# Minibinder design against CheW

The target is the bacterial purine-binding chemotaxis protein CheW.

Target sequence: MTVDTITQTAHYLTFKIDEEYFTVNVHSVREILEYSKITKMPDAPPFMRGIINVRGSVIPVIDLRLKFGMEETIPKSSTRIIVMEIAREGKTLVIGSLADSVKEVIEIAPEQIEPPPEMGTRWKKDYILGVGKYQDEFIMLLDIKKLFSIDELTRINQPCTDEDDS

Starting binder sequence: EFVIPLSKEEREEVIKEIEEYVKTNPDVSRVSILRADDYFAVIFYERIDGKLYRVLIFLKLETGKLFGMAEEVPENQ

The predicted pose of the binder on its target:
Amino acid sequence: MTVDTITQTAHYLTFKIDEEYFTVNVHSVREILEYSKITKMPDAPPFMRGIINVRGSVIPVIDLRLKFGMEETIPKSSTRIIVMEIAREGKTLVIGSLADSVKEVIEIAPEQIEPPPEMGTRWKKDYILGVGKYQDEFIMLLDIKKLFSIDELTRINQPCTDEDDS
Amino acid sequence: EFVIPLSKEEREEVIKEIEEYVKTNPDVSRVSILRADDYFAVIFYERIDGKLYRVLIFLKLETGKLFGMAEEVPENQ
């Protein structure tokens, strides 16, 4: 069921994690920020690097390398924080994601997208909408709504509350 | 949404115009500007006729491809 959600031509922000190209729909993108100091949070999920303050709003920052089972991001001058909106259960959640670099905005039509082949045994298919091509490279279209479980989203988006309150 | 190819001269002019627009327009807020070696990206929010819009502008410097979009968003986002 994971590959039938793309029905319209749309524009996507393209970015890199390690040597792989990934995209997200531009309508999900709230901001693109230079890497800046991230405040560590105790008891955060392993893939969460911490929080940042953007104009008074606290935004959790996720390391997609860690989510994908890679070593954590080592920031460089090209490292960006992509701030995205995730619609889940009638709420809009805001999450920053580390990317090794941002590349460009491209247009992708549904017929340019193939079902994800076996790209590697460690990737979970349910958050990959499909695979396309960009400059002779494969690009993976992410479903940001499926990247995180409901429990993970709950933990990520409670930076202002005690997570141990029972 | 739009895509416009820009000449090298037009790219620098557009960058300056965008920066001046967001700096001087009182209806614009939450400005995020990135200048990188290979792109120029701007996201800001603008109030037009009582509605709030998120605007994204992305210019690929090597090609001059200018992407732009505006999307109405709820208040408090």
């Amino acid at each position: 069921m994971t590959v039938d959600t793309i029905t319209q031509t749309a524009h996507y922000l393209t970015f890199k994690i390690d040597e792989e190209y990934f995209t997200v729909n531009v309508h999900s993108v709230r901001e693109i920020l230079e890497y800046s100091k991230i405040t560590k949070m105790p008891d955060a999920p392993p893939f969460m690097r911490g929080i940042i303050n953007v104009r008074g709003s606290v935004i959790p920052v996720i390391d997609l390398r860690l989510k994908f089972g890679m070593e954590e991001t080592i920031p460089k001058s090209s490292t960006r924080i992509i701030v995205m909106e995730i619609a889940r259960e009638g709420k809009t959640l805001v999450i920053g994601s580390l990317a090794d670099s941002v590349k460009e905005v491209i247009e992708i039509a549904p017929e340019q997208i193939e079902p994800p082949p076996e790209m590697g045994t460690r990737w979970k298919k349910d958050y990959i909408l499909g695979v396309g091509k960009y400059q002779d490279e494969f690009i993976m279209l992410l479903d940001i709504k499926k990247l995180f479980s409901i429990d993970e989203l709950t933990r990520i988006n409670q930076p202002c509350t005690d997570e141990d309150d029972s | 949404e739009f895509v416009i190819p820009l000449s090298k001269e037009e790219r620098e002019e557009v960058i300056k115009e965008i920066e001046e627009y967001v700096k001087t327009n009182p209806d614009v807020s939450r400005v995020s500007i990135l200048r990188a070696d290979d792109y120029f990206a701007v996201i800001f929010y603008e109030r037009i006729d009582g509605k709030l819009y998120r605007v994204l502008i992305f210019l690929k410097l090597e090609t001059g491809k200018l992407f732009g979009m505006a999307e109405e968003v709820p208040e408090n986002q």

All structures and effects on binding described here are computed predictions, not laboratory measurements.

Round 1. Binder arginine 54, on strand 4, is changed to tyrosine. The arginine hydrogen-bonds to the backbone of target His27 and Val29 and forms a salt bridge with Glu85, despite lying near the positive Arg30. With this mutation, the predicted association seems to deteriorate. Tyr54 keeps the bond to Val29 and rests against it, but the His27 bond and the salt bridge disappear, along with a few contacts elsewhere. Those losses probably outweigh any relief of repulsion. The starting design remains the reference, the best design so far.

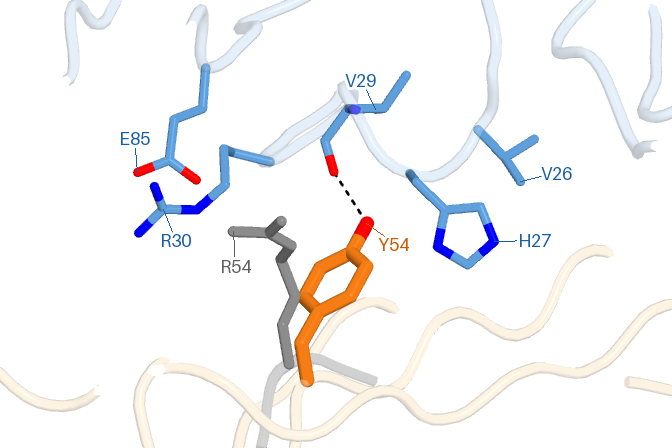
Arginine 54 to tyrosine near target His27, Val29, Arg30 and Glu85, with the old side chain gray, the new one orange and target residues blue. Each close-up shows one of several predicted models, with close polar atoms joined by dashes; the text follows the consensus of the predictions, so the two can differ.

Round 2. Binder phenylalanine 58, on strand 4, becomes leucine. Its ring lies against target Leu13 and the stretch from Val102 to Val105. Relative to the reference, the mutation sharply lowers predicted affinity and is dropped. No reliable bound arrangement emerges. Leucine is hydrophobic too, but may be too small to replace a broad, flat ring.

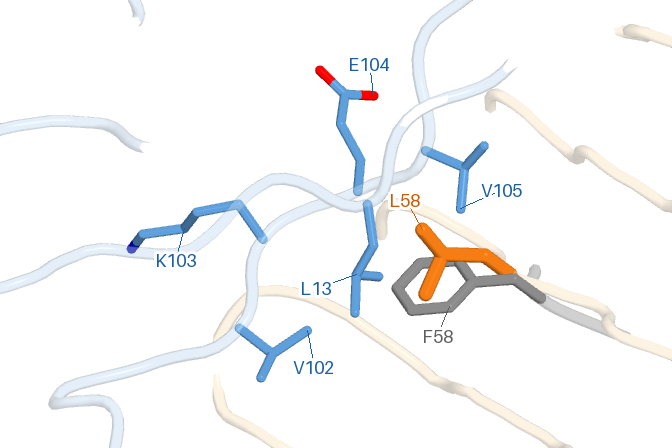
Phenylalanine 58 to leucine, with target Leu13 and Val102 through Val105.

Round 3. Binder glutamate 1, which hydrogen-bonds to target His11 and His27 from the terminal loop, becomes isoleucine. This is a neutral change for predicted binding and is not kept. Ile1 only grazes the histidines, suggesting that the two bonds contribute little overall.

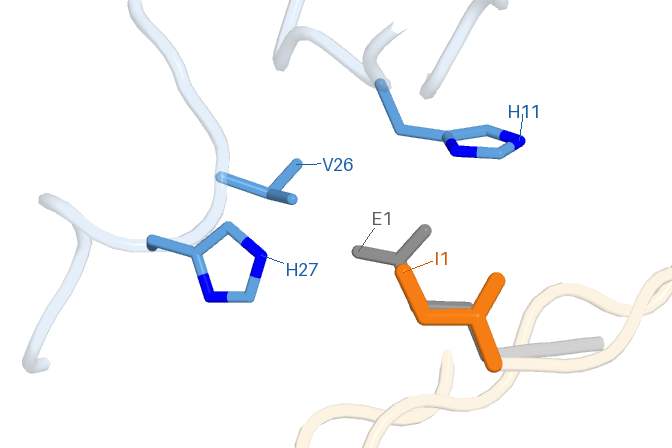
Glutamate 1 to isoleucine, with target His11 and His27.

Round 4. Binder leucine 34, on strand 2, becomes aspartate. The leucine sits against target Ile32, Leu33 and Glu34. In the prediction, association seems to improve, and this design becomes the reference. Asp34 still touches Ile32 and forms a salt bridge with target Arg80. The new charge pair probably more than pays for placing an acid near target Glu34.

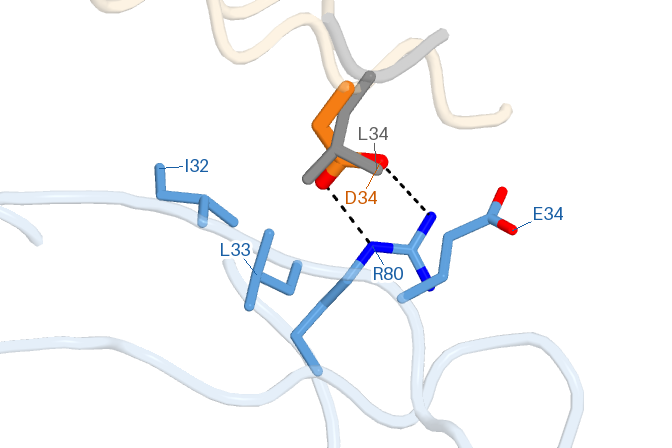
Leucine 34 to aspartate, with target Ile32, Glu34 and Arg80.

Round 5. Binder isoleucine 43 becomes glutamine, and phenylalanine 67 becomes methionine. Ile43, on strand 3, contacts target Arg30 and Glu31, while Phe67, on strand 5, contacts His11 and Val105. Together they lower predicted affinity far below the reference, and neither is kept. Gln43 retains only Glu31 and Met67 only Val105, and backbone bonds to target Arg55 and His27 vanish elsewhere. Poorer nonpolar packing is a plausible cause, but the two effects cannot be separated.

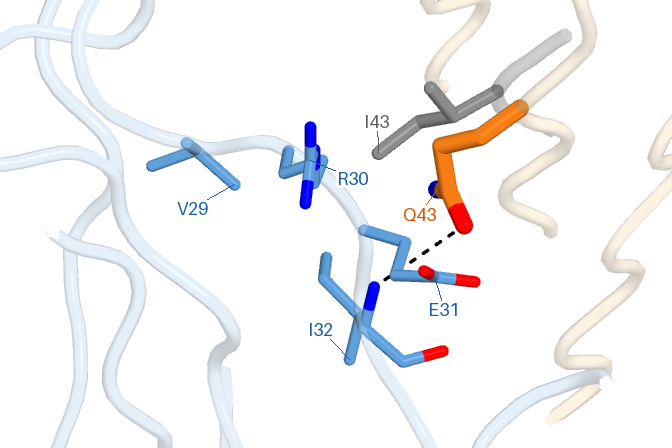
Isoleucine 43 to glutamine, one of the two mutations, with target Val29 through Ile32.

Round 6. Binder tyrosine 39, on strand 3, becomes threonine. The tyrosine hydrogen-bonds to target Arg80 and leans on Val102. The mutation is a large setback for predicted binding and is discarded. Thr39 hardly reaches Val102 and Lys103, and binder Lys65 loses its bond to the backbone of target Val105. Threonine also has a hydroxyl, but apparently lacks the length and ring surface needed here.

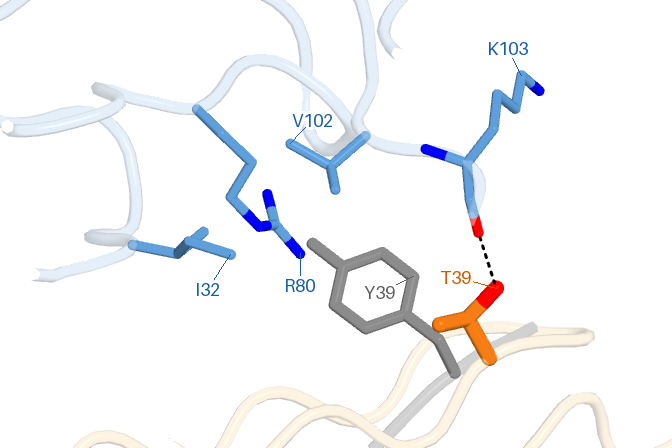
Tyrosine 39 to threonine, with target Arg80, Val102 and Lys103.

Round 7. Binder phenylalanine 58, which covers target Leu13 and Val102 through Val105, becomes tyrosine. Modelled association seems to weaken, so phenylalanine stays. Tyr58 gains a hydrogen bond to the Lys103 backbone and keeps Glu104 and Val105, but loses Leu13 and Val102. The hydroxyl may displace the ring from these nonpolar partners. Taken with the leucine result, this suggests that both shape and nonpolar character matter.

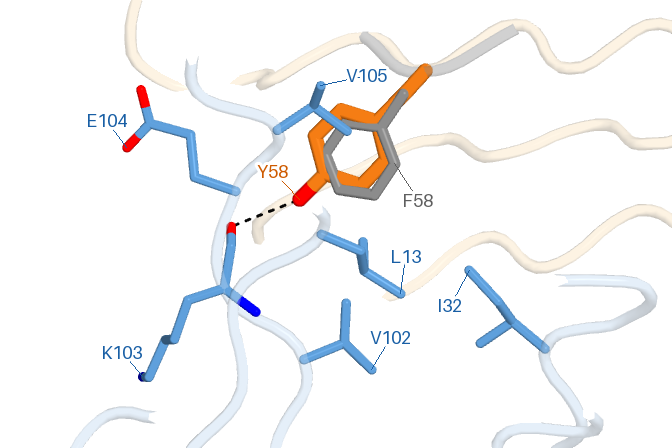
Phenylalanine 58 to tyrosine, with target Leu13 and Val102 through Val105.

Round 8. Binder glutamate 71, on strand 5, becomes histidine. The glutamate both touches and hydrogen-bonds to target His27. Predicted affinity stays at about the level of the reference, which is unchanged. His71 keeps the contact without the bond, and binder Arg54 gains contact with target Arg30. The lost bond appears dispensable.

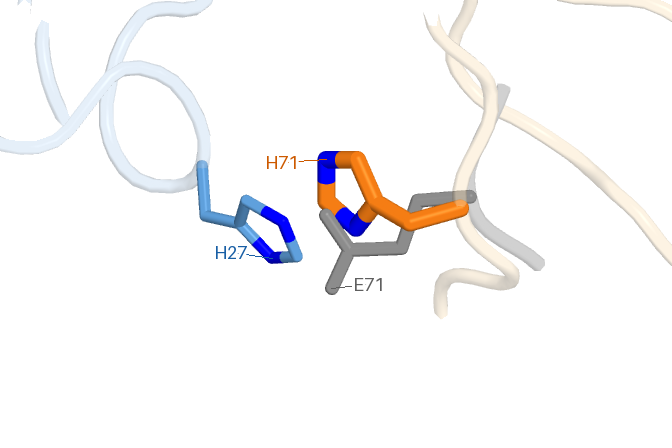
Glutamate 71 to histidine, with target His27.

Round 9. Binder arginine 35, on strand 2 and only brushing target Arg80, becomes methionine. The change is neutral for predicted binding and is not carried forward. Met35 makes only glancing contact with target Glu34 and Arg80, while binder Arg54 again settles against Arg30. Position 35 seems too peripheral for this swap to matter.

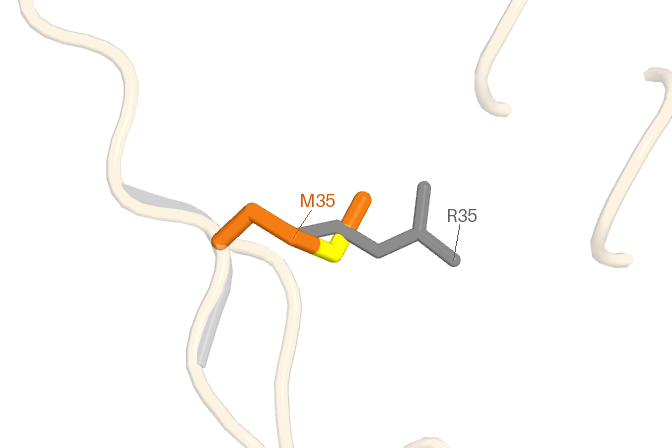
Arginine 35 to methionine, with no target residue close enough to be drawn.

Round 10. Binder glutamate 1, still bonded to target His11 and His27, becomes glutamine. Predicted association seems to strengthen, and the design becomes the reference. Gln1 merely skims His27, so the contacts do not explain the gain. Removing the charge is not a sufficient explanation either, since isoleucine did that without benefit.

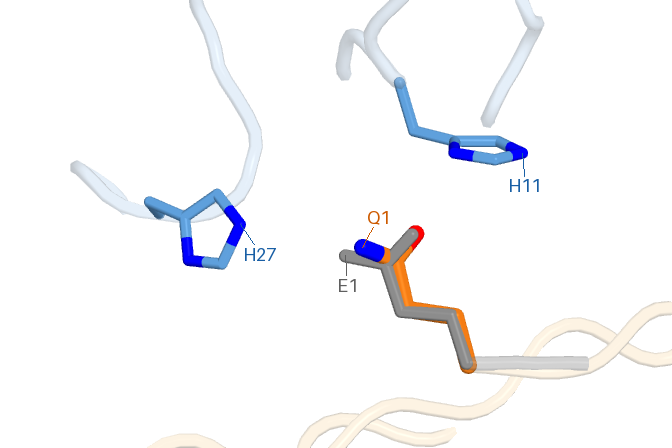
Glutamate 1 to glutamine, with target His11 and His27.

Round 11. Binder serine 32 becomes proline, and phenylalanine 58 becomes histidine. Ser32, on strand 2, touches and hydrogen-bonds to target Glu31, while Phe58 covers Leu13 and Val102 through Val105. Against the reference, the pair greatly lowers predicted affinity and is rejected. The model finds no dependable placement for the binder. Proline removes a hydroxyl and a backbone hydrogen-bond donor from a strand, and histidine is smaller and more polar than phenylalanine, so either or both could be responsible.

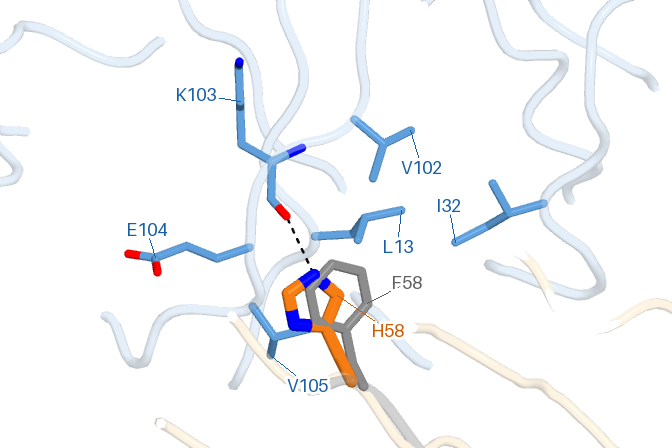
Phenylalanine 58 to histidine, one of the two mutations, with target Leu13 and Val102 through Val105.

Round 12. Binder arginine 54 is changed to tyrosine again, now alongside Asp34 and Gln1. Here the arginine bonds to the target His27 backbone, lies against Arg30 and pairs with Glu85. The mutation is a setback for predicted binding, and arginine stays. Tyr54 bonds to the backbone of target Val26 and Val29, and binder Leu56 gains contact with Val26. Both tyrosine variants lose the Glu85 salt bridge and the His27 bond, which suggests that these are what make arginine valuable.

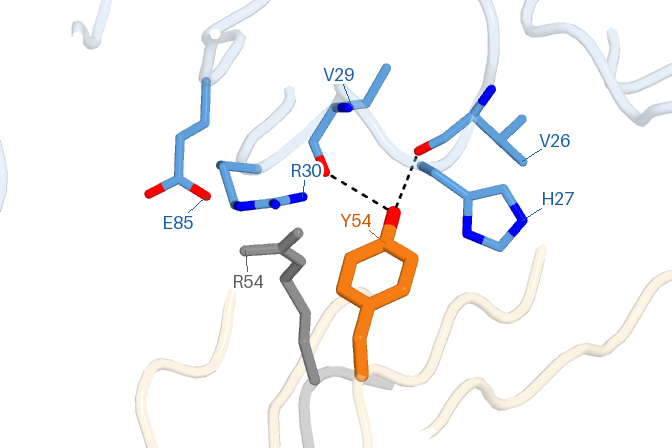
Arginine 54 to tyrosine, with target Val26, His27, Val29 and Glu85.

Round 13. Binder arginine 35 and isoleucine 43 both become phenylalanine. Arg35 brushes target Arg80, and Ile43 contacts Arg30 and Glu31. With both mutations, modelled association seems to improve, and the pair enters the reference. Phe43 spreads across target Val29, Arg30, Glu31 and Ile32, while Phe35 has no consistent partner. Elsewhere, a backbone bond to target Arg55 and contacts with Val29 and Lys103 are lost. The wider reach of Phe43 is a plausible source of the gain, but neither mutation is tested alone.

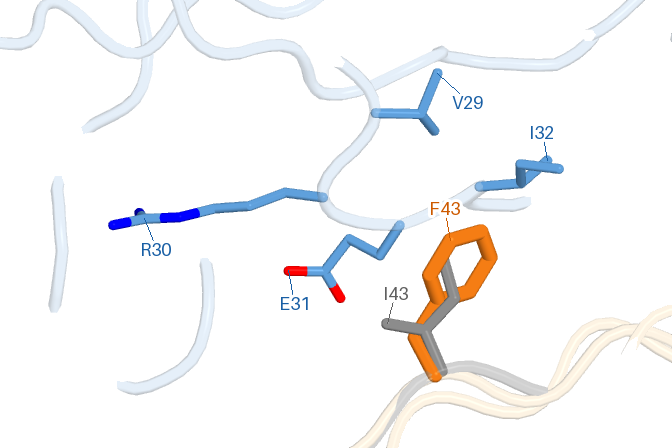
Isoleucine 43 to phenylalanine, one of the two mutations, with target Val29 through Ile32.

Round 14. Binder aspartate 49, a loop residue with no lasting target contact, becomes asparagine. Predicted affinity holds at the reference level, and the mutation is not kept. Asn49 also stays clear of the target, which probably explains why the lost charge matters little.

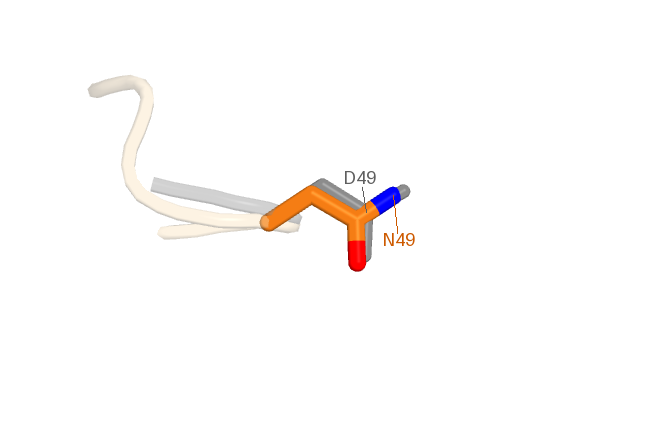
Aspartate 49 to asparagine, with no target residue close enough to be drawn.

Round 15. Binder alanine 41, on strand 3 and just touching target Ile32, becomes glutamate. This is a major setback for predicted binding, so alanine stays. No trustworthy complex is obtained. A longer, charged side chain would probably be crowded and poorly hydrated beside the nonpolar Ile32.

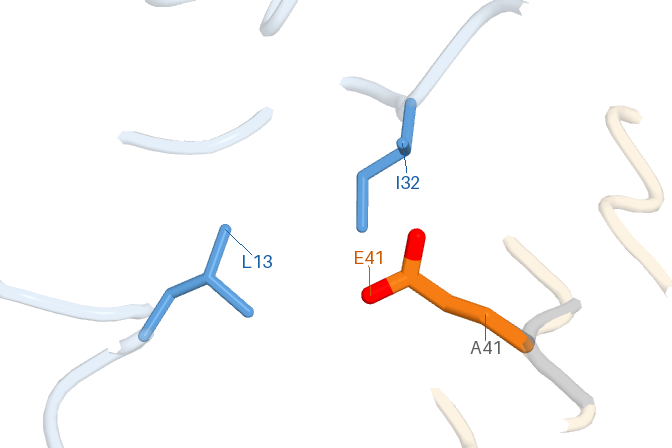
Alanine 41 to glutamate, laid onto the earlier design's pose, with target Leu13 and Ile32.

Round 16. Binder tyrosine 39, bonded to target Arg80 and resting on Val102, becomes glutamate. Predicted association seems to deteriorate severely, and the reference stands. The binder's position on the target becomes uncertain. Glutamate could in principle pair with Arg80 but, like threonine, it lacks the ring that seems to be needed against Val102.

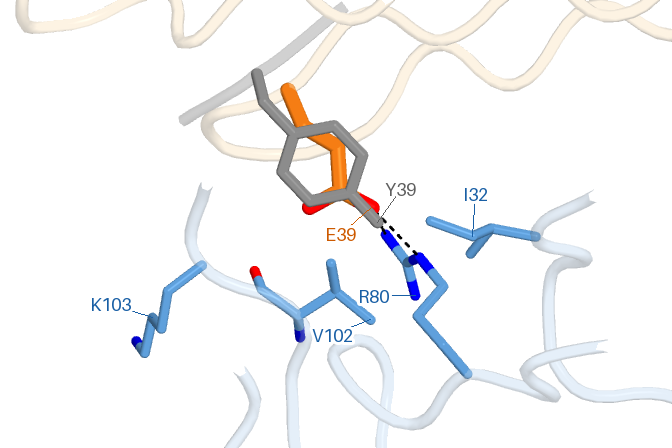
Tyrosine 39 to glutamate, with target Arg80, Val102 and Lys103.

The best design is the one from round 13, carrying Gln1, Asp34, Phe35 and Phe43. Its predicted binding is far better than that of the starting design, and its interface is modelled with confidence.

Final binder sequence: QFVIPLSKEEREEVIKEIEEYVKTNPDVSRVSIDFADDYFAVFFYERIDGKLYRVLIFLKLETGKLFGMAEEVPENQ

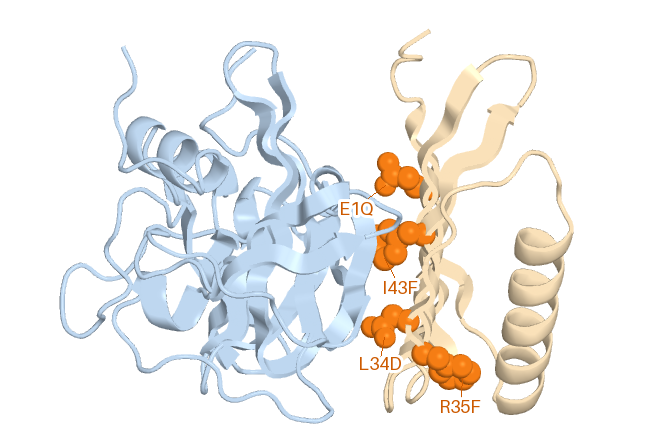
The final complex, with the target pale blue, the binder pale orange and side chains that differ from the start shown as orange spheres.

Against CheW, the predictions favor aromatic rings on the binder's sheet. Position 58 does best with phenylalanine over target Leu13, Val102 and Val105, and position 39 with tyrosine spanning Arg80 and Val102. Phe43 over target Val29 through Ile32 and Phe67 against His11, Val26 and Val105 also appear useful, though the evidence comes from paired mutations.

The predictions also favor two salt bridges, binder Asp34 with target Arg80 and binder Arg54 with target Glu85, even with like charges nearby. Binder Lys60 and Lys65 bond to the target backbone at Lys103 and Val105, and Met69 covers Val26 and His27, but none of the three is varied. Glutamine is preferred at binder position 1 for unclear reasons, while positions 35, 49 and 71 tolerate the single mutations tried.

The changes to avoid, on these predictions, are shrinking the ring or adding polarity at binder position 58, removing the ring at 39, giving up arginine at 54 and putting a long, charged side chain in place of Ala41. Proline at 32 is suspect, although it is never tested alone.